The target is a blue (type 1) copper domain protein from Cupriavidus, and the chain shown may be just one domain of it.

Target sequence: MVLLGATITMDATAYSPPELAVNIGDTVVWVNNDPFPHTVTSQAGRFDSKSIAPGESWRYKATRKGEYPYICTLHPTMKGMLRVK

The site is a patch of loops, where the target's Pro35, Phe36, Pro37, Pro54 and Leu74 form a largely nonpolar surface beside polar Thr13 and His75. The binder is a nanobody, and both chains are numbered sequentially, without antibody numbering.

Starting nanobody: EVQLVESGGGLVQPGGSLRLSCAASGFTVSDDWMSWVRQAPGKGLEWVSYISPGDGETNYADSVKGRFTISRDNSKNTLYLQMNSLRAEDTASYYCARLSLYEPDIIVWGQGTLVTVSS

Predicted structure:
Amino acid sequence: MVLLGATITMDATAYSPPELAVNIGDTVVWVNNDPFPHTVTSQAGRFDSKSIAPGESWRYKATRKGEYPYICTLHPTMKGMLRVK
Amino acid sequence: EVQLVESGGGLVQPGGSLRLSCAASGFTVSDDWMSWVRQAPGKGLEWVSYISPGDGETNYADSVKGRFTISRDNSKNTLYLQMNSLRAEDTASYYCARLSLYEPDIIVWGQGTLVTVSS
């Protein structure tokens, strides 16, 4: 196993877990297990992974306390929540 | 009912070519995300290529770039994978997969077609 800090998978067009709480300084990794591209995009969190190809991942270091809803801009019904405490 | 049926697999020598077909029913192939995925014997699934709805933008795994081409023919409602310069490591069952633009929590898979690359 590679230690990735907190990991969120994108599988069956869903983020798992759909809500994750982390501390400031933690790294979160989104891993795309679908055969289609996804994004991790939050206006409130001011983050945007851009397209994450199948089998790829995207890392984000949480630096600001807050609650940040995010979506896949390619599949907008696909929603998640990142809480940074 | 949405269905996907792959065909065109077979035995081919290294350096050869094959074209796989994925006949779709129950939806229009250009309206949805379409993907090719393969599974080598005893291995996990490996994504090969996708084509986007509408514009038909394509992407490929590094292992197949320059050798494989994904395409579709709307008049036949069929997705294709043209495979050139085949290598032994391309031996796998090849599956097509569909993800609806409007119901993205449902991925539909075909039954697969076997490609064997061997001398």
């Amino acid at each position: 196993m590679v230690l990735l800090g907190a990991t969120i998978t994108m599988d069956a067009t869903a983020y798992s877990p759909p809500e994750l709480a982390v501390n400031i300084g933690d790294t979160v990794v989104w891993v795309n297990n679908d055969p289609f591209p996804h994004t991790v995009t939050s206006q409130a969190g001011r983050f945007d992974s851009k397209s994450i190809a199948p089998g790829e991942s995207w890392r984000y270091k949480a630096t600001r306390k807050g609650e940040y809803p995010y979506i896949c801009t390619l599949h907008p019904t696909m929603k998640g929540m990142l809480r940074v405490k | 009912e949405v269905q996907l049926v792959e065909s065109g697999g077979g035995l081919v020598q290294p350096g050869g070519s094959l074209r796989l077909s994925c006949a779709a029913s129950g939806f229009t192939v250009s309206d949805d995300w379409m993907s090719w995925v393969r599974q080598a014997p005893g291995k996990g699934l490996e994504w090969v290529s996708y084509i986007s709805p509408g514009d038909g933008e394509t992407n490929y795994a590094d292992s197949v770039k320059g050798r494989f081409t994904i395409s579709r023919d709307n008049s036949k409602n069929t997705l294709y994978l043209q495979m050139n310069s085949l290598r032994a490591e391309d031996t796998a069952s090849y599956y097509c997969a569909r993800l609806s633009l409007y119901e993205p929590d449902i991925i539909v898979w075909g039954q697969g077609t076997l490609v064997t690359v061997s001398s």

The nanobody meets this patch with Trp33 and Ser35 in CDR1, Tyr50 in CDR2, several CDR3 residues, and framework residues Val37, Trp47 and Trp109. All structures and effects described here are computed predictions, untested by experiment. Each variant carries mutations in the nanobody and is compared with the parent sequence, the best design up to that point.

Is binding predicted to survive phenylalanine in place of Trp33 and tyrosine in place of Ile106?

Result: Yes, at about the same level. Phenylalanine keeps the CDR1 tryptophan's packing against the target's Phe36, Pro37 and Leu74, but lacks a ring NH and loses the hydrogen bond to His75. Position 106 in CDR3 makes no lasting contact either way. The parent sequence is unchanged.

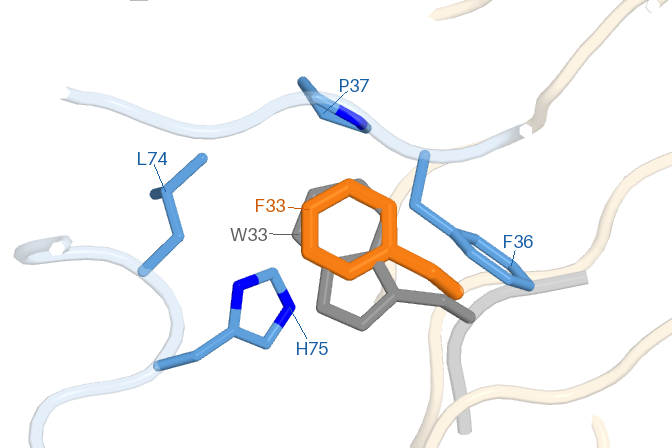
Phenylalanine in place of Trp33 near target Phe36, Pro37, Leu74 and His75, with the old side chain gray, the new orange and target residues blue. Each close-up shows one of several predicted models, with close polar atoms joined by dashes; some don't hold up in repeat predictions, and the text doesn't count them.

Assume proline in place of Ala97 and methionine in place of Ile107. Is binding predicted to drop?

Result: Yes, steeply, and the complex can no longer be placed reliably. In the parent's CDR3, Ala97 grazes the target's Phe36 and Ile107 rests against it. Proline may distort the base of the loop, or flexible methionine may fit the ring less well.

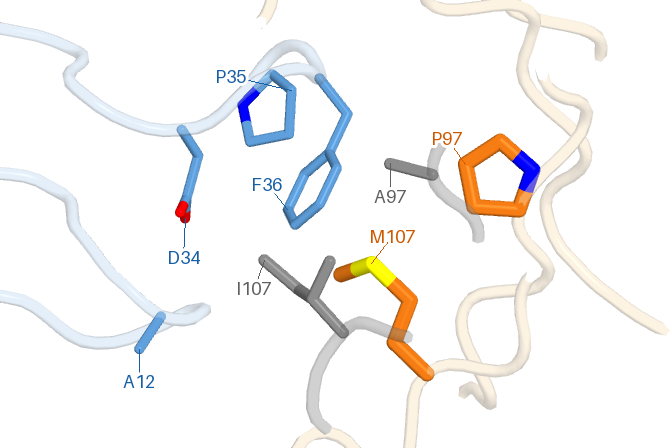
Proline and methionine at 97 and 107, near target Pro35 and Phe36.

What is the predicted verdict on isoleucine in place of Trp33 and glutamine in place of Leu99: help, hindrance or neither?

Result: A major hindrance, leaving no dependable binding geometry. Trp33 and CDR3's Leu99 both touch the target's Phe36 and His75. Losing a broad ring while making its nonpolar partner polar plausibly undermines that shared packing.

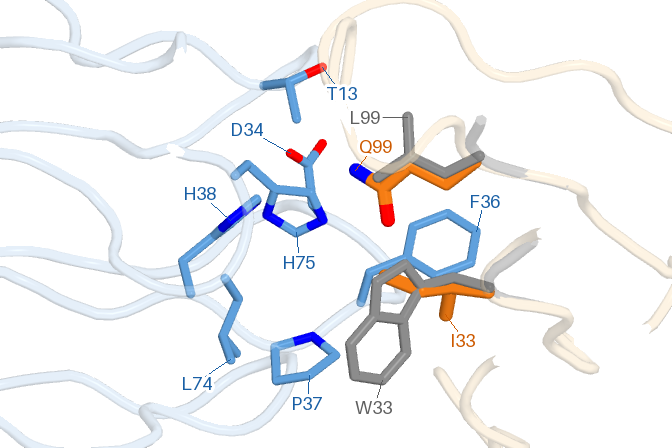
Isoleucine and glutamine at 33 and 99, overlaid on the parent's pose near target Phe36 and His75.

With alanine in place of Ser35 and asparagine in place of Tyr50, is predicted binding better, worse or tied?

Result: Far worse, with the docking uncertain. The nanobody's Ser35 hydrogen-bonds to the backbone of the target's Pro35, while Tyr50 lies against target Pro37 and Pro54. Alanine has no hydroxyl and asparagine no aromatic face, so either loss could be responsible.

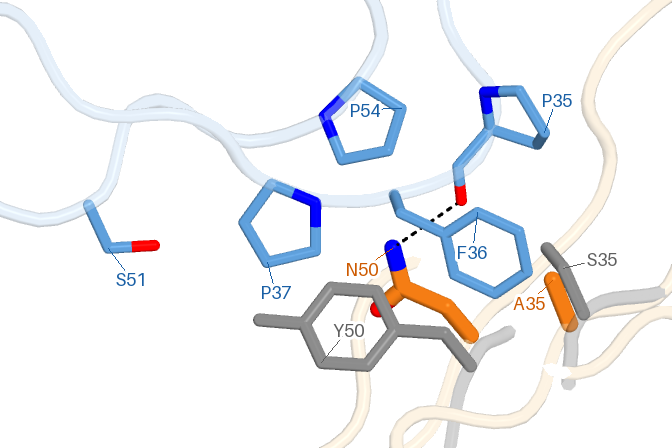
Alanine and asparagine at 35 and 50, near target Pro35, Pro37 and Pro54.

Suppose there is phenylalanine in place of Tyr50 and tyrosine in place of Asp105. Is this expected to be a poorer binder?

Result: Yes, much poorer, with no trustworthy complex. Phenylalanine retains the ring that meets the target's prolines, removing only a hydroxyl. Asp105 in CDR3 makes a backbone hydrogen bond to target Thr13, which tyrosine could in principle keep. These contacts do not readily explain the drop.

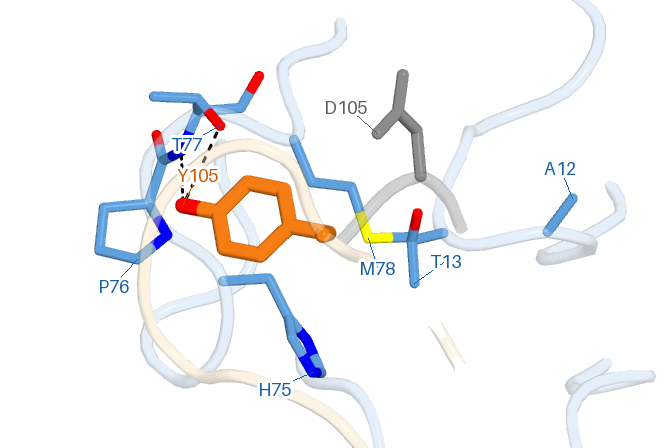
Tyrosine in place of Asp105, near target Ala12, Thr13 and Thr77.

Does modelled binding survive tyrosine in place of Ser35 and glutamine in place of Pro104?

Result: No, it weakens greatly and the orientation becomes unclear. Ser35 sits against the target's Pro35 and Phe36, where tyrosine probably lacks room. Replacing proline may also loosen the CDR3 stretch whose backbone bonds to target Thr13.

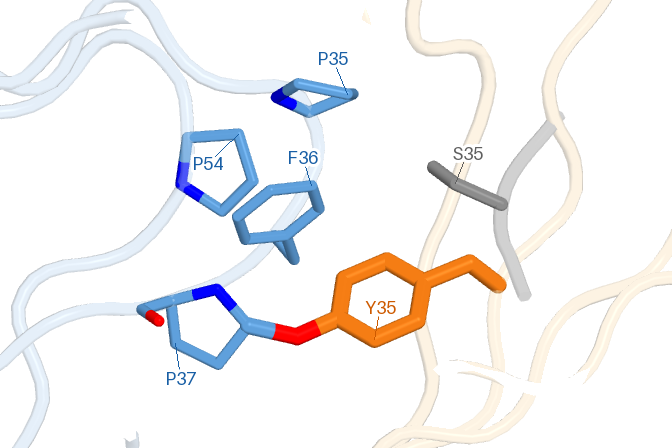
Tyrosine in place of Ser35, near target Pro35 and Phe36.

Assume glutamate in place of Ser35 and threonine in place of Ile107. Does predicted binding fall?

Result: Yes, sharply, and no convincing arrangement emerges. Both original residues touch the target's Phe36. Glutamate would bring a charge to this nonpolar spot and normally cannot donate serine's hydrogen bond, while threonine offers less hydrophobic surface than isoleucine.

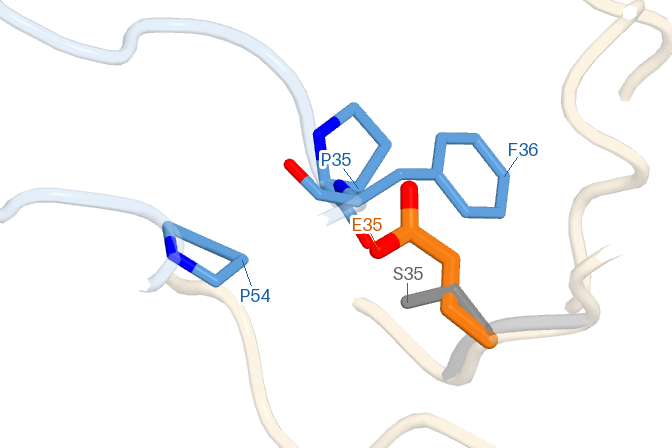
Glutamate in place of Ser35, overlaid on the parent's pose near target Pro35 and Phe36.

Are aspartate in place of Tyr50 and methionine in place of Asp105 a predicted help, a hindrance or neither?

Result: A severe hindrance, with the binding mode unresolved. Aspartate puts a short, charged group where a ring covers the target's Pro37 and Pro54, a likely mismatch. What methionine does beside target Thr13 cannot be separated from that.

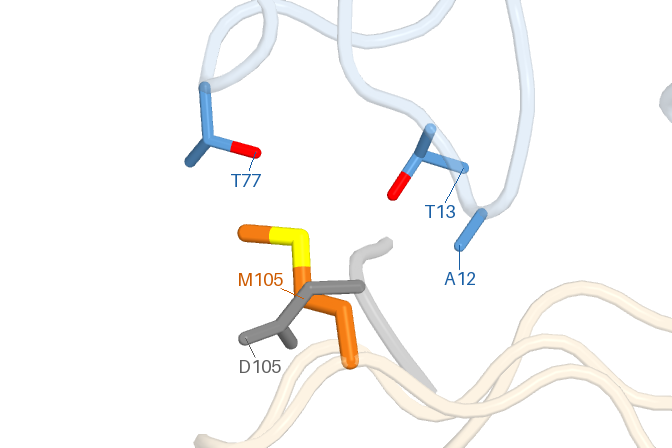
Methionine in place of Asp105, near target Ala12, Thr13 and Thr77.

Better, worse or tied: what is the prediction for lysine in place of Arg98 and serine in place of Asp105?

Result: Better. Position 98 in CDR3 only brushes the target's Phe36, before and after. Ser105 keeps the backbone hydrogen bond to target Thr13, packs against that residue and gains a hydrogen bond to Thr77. A neutral polar group seems to suit these threonines, although lysine may contribute too. This variant becomes the parent sequence.

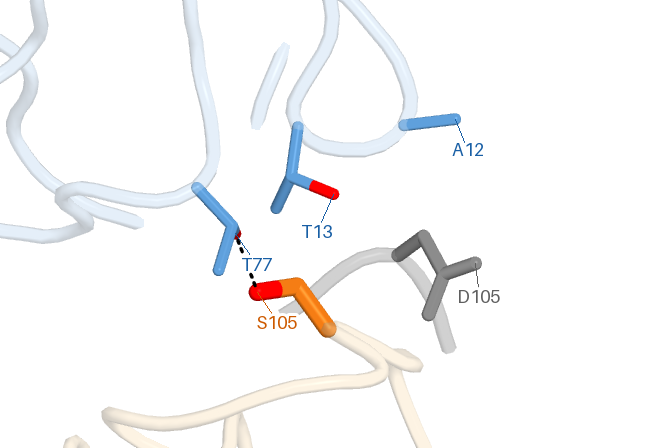
Serine in place of Asp105, near target Ala12, Thr13 and Thr77.

Suppose the nanobody has leucine in place of Tyr50 and aspartate in place of Ile107. Is poorer binding predicted?

Result: Yes, far poorer, and its position on the target is in doubt. Leucine lacks tyrosine's flat face for the target's Pro37 and Pro54, and aspartate would set a charge against Phe36. Either could disrupt the fit.

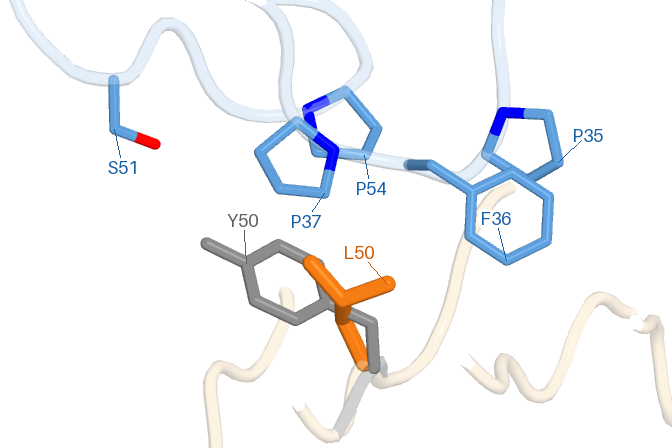
Leucine in place of Tyr50, overlaid on the parent's pose near target Pro37 and Pro54.

Is binding expected to stay intact with valine in place of Trp33 and aspartate in place of Leu99?

Result: No, it falls heavily, with no credible docking. Valine is probably too short to span the target's Phe36, Pro37 and Leu74 as tryptophan does, and aspartate would be costly to bury where leucine meets Phe36.

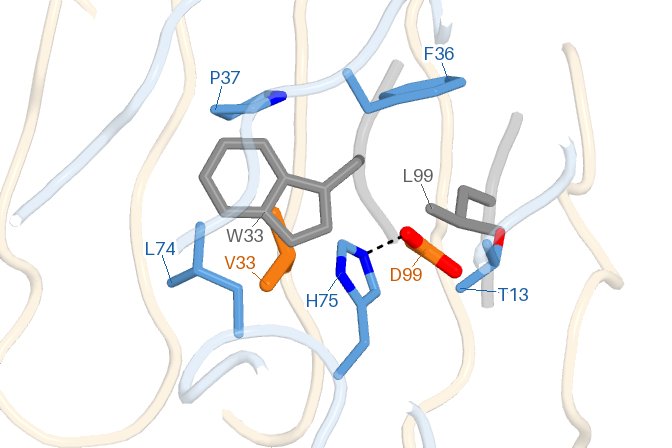
Valine and aspartate at 33 and 99, near target Phe36, Leu74 and His75.

Assume phenylalanine in place of both Trp33 and Leu99. Is binding predicted to drop?

Result: Yes, a long way, and the complex is ill-defined. Phenylalanine at 33 is tolerated in the first variant, so suspicion falls on position 99. A rigid ring may not fit leucine's space among the target's Thr13, Phe36 and His75.

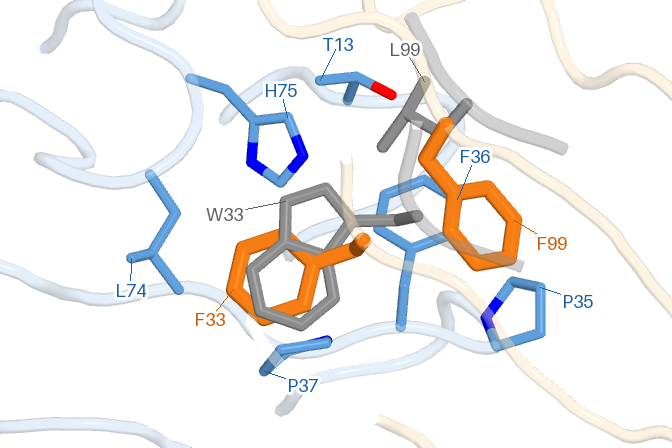
Phenylalanines at 33 and 99, near target Thr13, Phe36 and His75.

What is the computed verdict on asparagine in place of Trp33 and phenylalanine in place of Glu103?

Result: A large hindrance, without a reliable placement. Small, polar asparagine is unlikely to reproduce tryptophan's cover of the target's Phe36, Pro37 and Leu74. In CDR3, Glu103 leans on target Thr77, so that contact may suffer too.

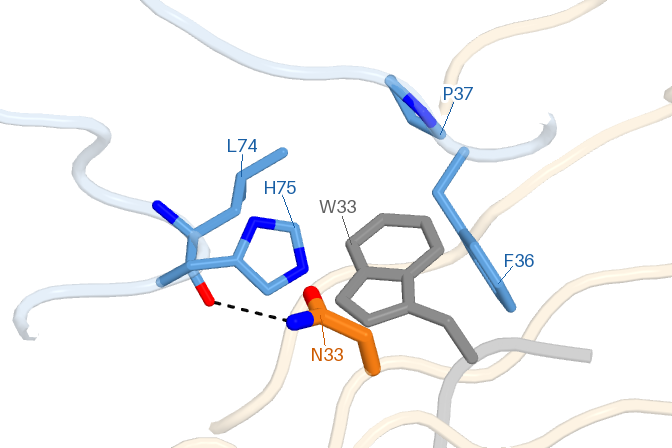
Asparagine in place of Trp33, near target Phe36, Pro37 and Leu74.

Do lysine in place of Ser35 and leucine in place of Ile107 make predicted binding better, worse or tied?

Result: Much worse, and no clear binding mode remains. Long, charged lysine seems ill suited to serine's niche against the target's Pro35 and Phe36. Leucine is the milder change, but its different branching could alter packing on Phe36.

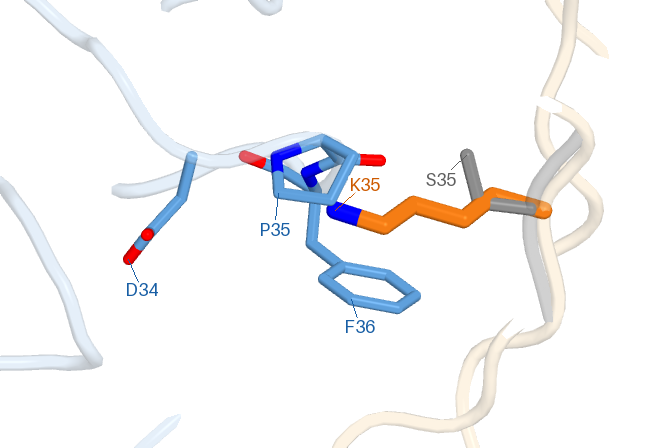
Lysine in place of Ser35, overlaid on the parent's pose near target Pro35 and Phe36.

Suppose leucine is in place of Ala97 and threonine in place of Ser100. Is the modelled binder poorer?

Result: Yes, poorer. In this parent Ala97 packs against the target's Phe36, whereas leucine meets Pro35 instead. Threonine loses serine's faint touch on target His75. The nanobody also loses Ser105's backbone bond to Thr13 and Trp109's contact with Pro35, suggesting that added bulk shifts CDR3.

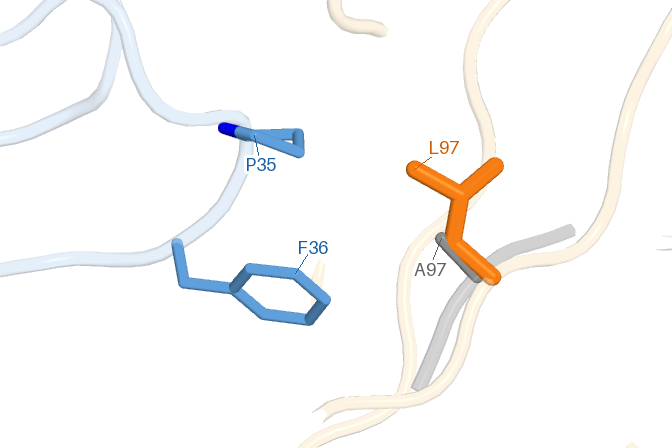
Leucine in place of Ala97, near target Pro35 and Phe36.

Does predicted binding survive phenylalanine in place of Trp33 and tyrosine in place of Ile106 in the current parent?

Result: Yes, and it improves. Here Trp33 has no hydrogen bond to the target's His75 to lose, and phenylalanine adds packing on His75 while keeping Phe36, Pro37 and Leu74. That may explain why a previously neutral pair now helps, though Tyr106, still without steady contact, could act indirectly. The nanobody's Ile107 gains target Pro35, while Trp109 loses it and Ser105 loses its backbone bond to Thr13. Both mutations are carried forward.

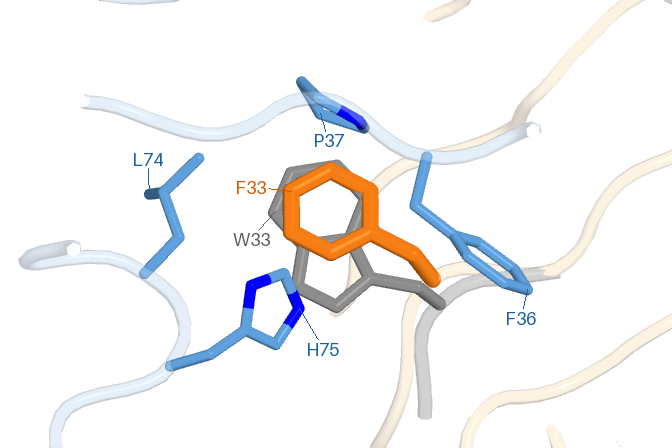
Phenylalanine in place of Trp33, near target Phe36, Pro37, Leu74 and His75.

Assume proline in place of Leu99 and histidine in place of Ser105. Is binding predicted to drop?

Result: No, it is predicted to rise. Ser105 by now only skims the target's Ala12 and Thr13, whereas histidine packs against and hydrogen-bonds to both Thr13 and Thr77, and also bonds to Thr13's backbone. Proline keeps only Phe36 of leucine's partners, but may reshape CDR3: the nanobody's Leu101 now reaches target His75, and Ile107 reaches Ala12. Framework Trp47 gains a hydrogen bond to the backbone of target Pro35. The pair shares the credit and enters the parent sequence.

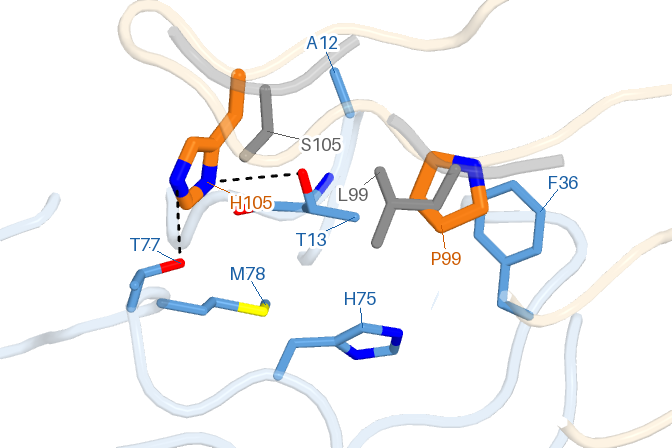
Proline and histidine at 99 and 105, near target Thr13, Phe36 and Thr77.

Are leucine in place of Tyr50 and tyrosine in place of Leu101 expected to help, hinder or do neither?

Result: They hinder greatly, leaving the docking unsettled. The ring over the target's Pro37 and Pro54 is removed again, and a larger side chain may crowd Thr13 and His75, where Leu101 sits.

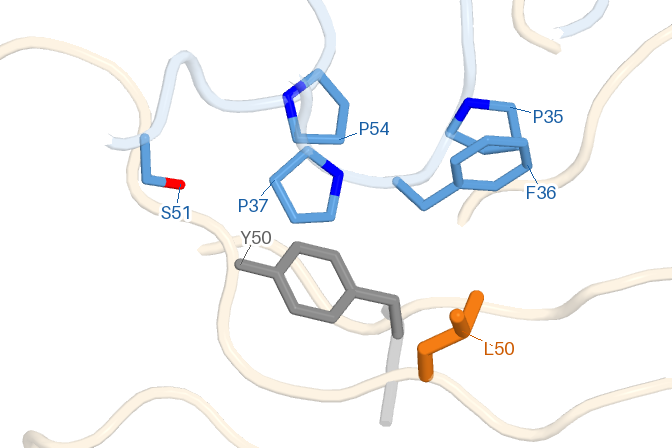
Leucine in place of Tyr50, near target Pro37 and Pro54.

Is the prediction better, worse or tied for asparagine in place of Lys98 and isoleucine in place of Leu101?

Result: Far worse, with no well-supported complex. Lys98 hardly touches the target's Phe36, and isoleucine is as nonpolar as the leucine against Thr13 and His75. Contacts explain little here, though an altered CDR3 shape is possible.

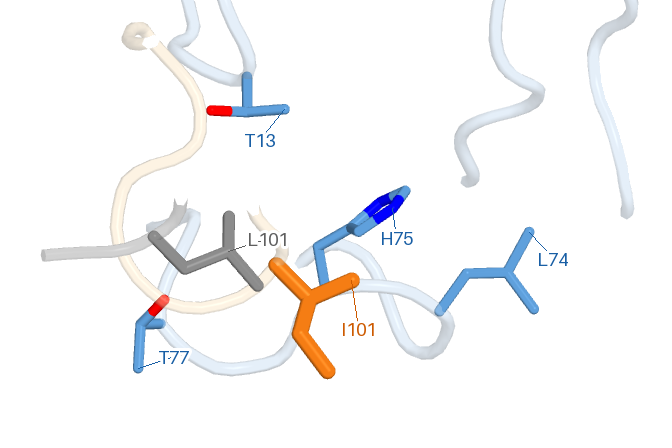
Isoleucine in place of Leu101, overlaid on the parent's pose near target Thr13 and His75.

The best design overall carries Phe33, Lys98, Pro99, His105 and Tyr106. It is predicted to bind far better than the starting nanobody, with moderate confidence in its interface.

Final nanobody: EVQLVESGGGLVQPGGSLRLSCAASGFTVSDDFMSWVRQAPGKGLEWVSYISPGDGETNYADSVKGRFTISRDNSKNTLYLQMNSLRAEDTASYYCAKPSLYEPHYIVWGQGTLVTVSS

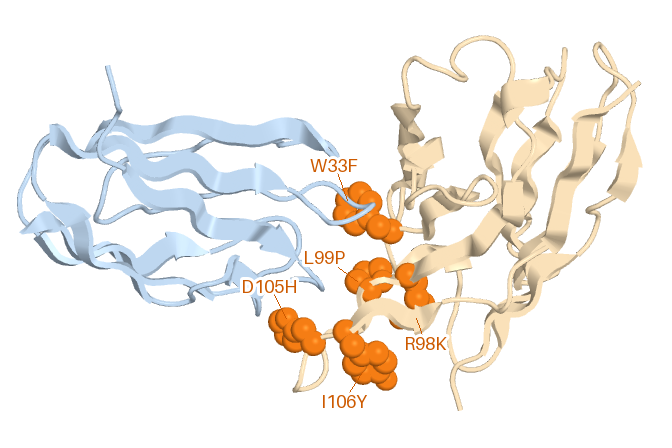
The final complex, with the target pale blue, the binder pale orange and side chains that differ from the start as orange spheres.

What does this target want from a binder? The predictions favor nonpolar cover for its proline and phenylalanine patch: an aromatic ring at nanobody position 33 over Phe36, Pro37 and Leu74, Tyr50 against Pro37 and Pro54, and Pro99 and Ile107 on Phe36. Around target Pro35, they favor a small hydroxyl-bearing Ser35, supported by framework Val37 and Trp47. At the polar edge, they favor a hydrogen-bonding side chain such as His105 for Thr13 and Thr77, with Leu101 against Thr13 and His75.

The predictions disfavor charge against the nonpolar patch, nonaromatic residues at 33, extra bulk at 35 or 97, and replacing Tyr50 or Ile107. Because every mutation is tried with a partner, these preferences remain inferences, and the same pair can fare differently once the surrounding loop changes.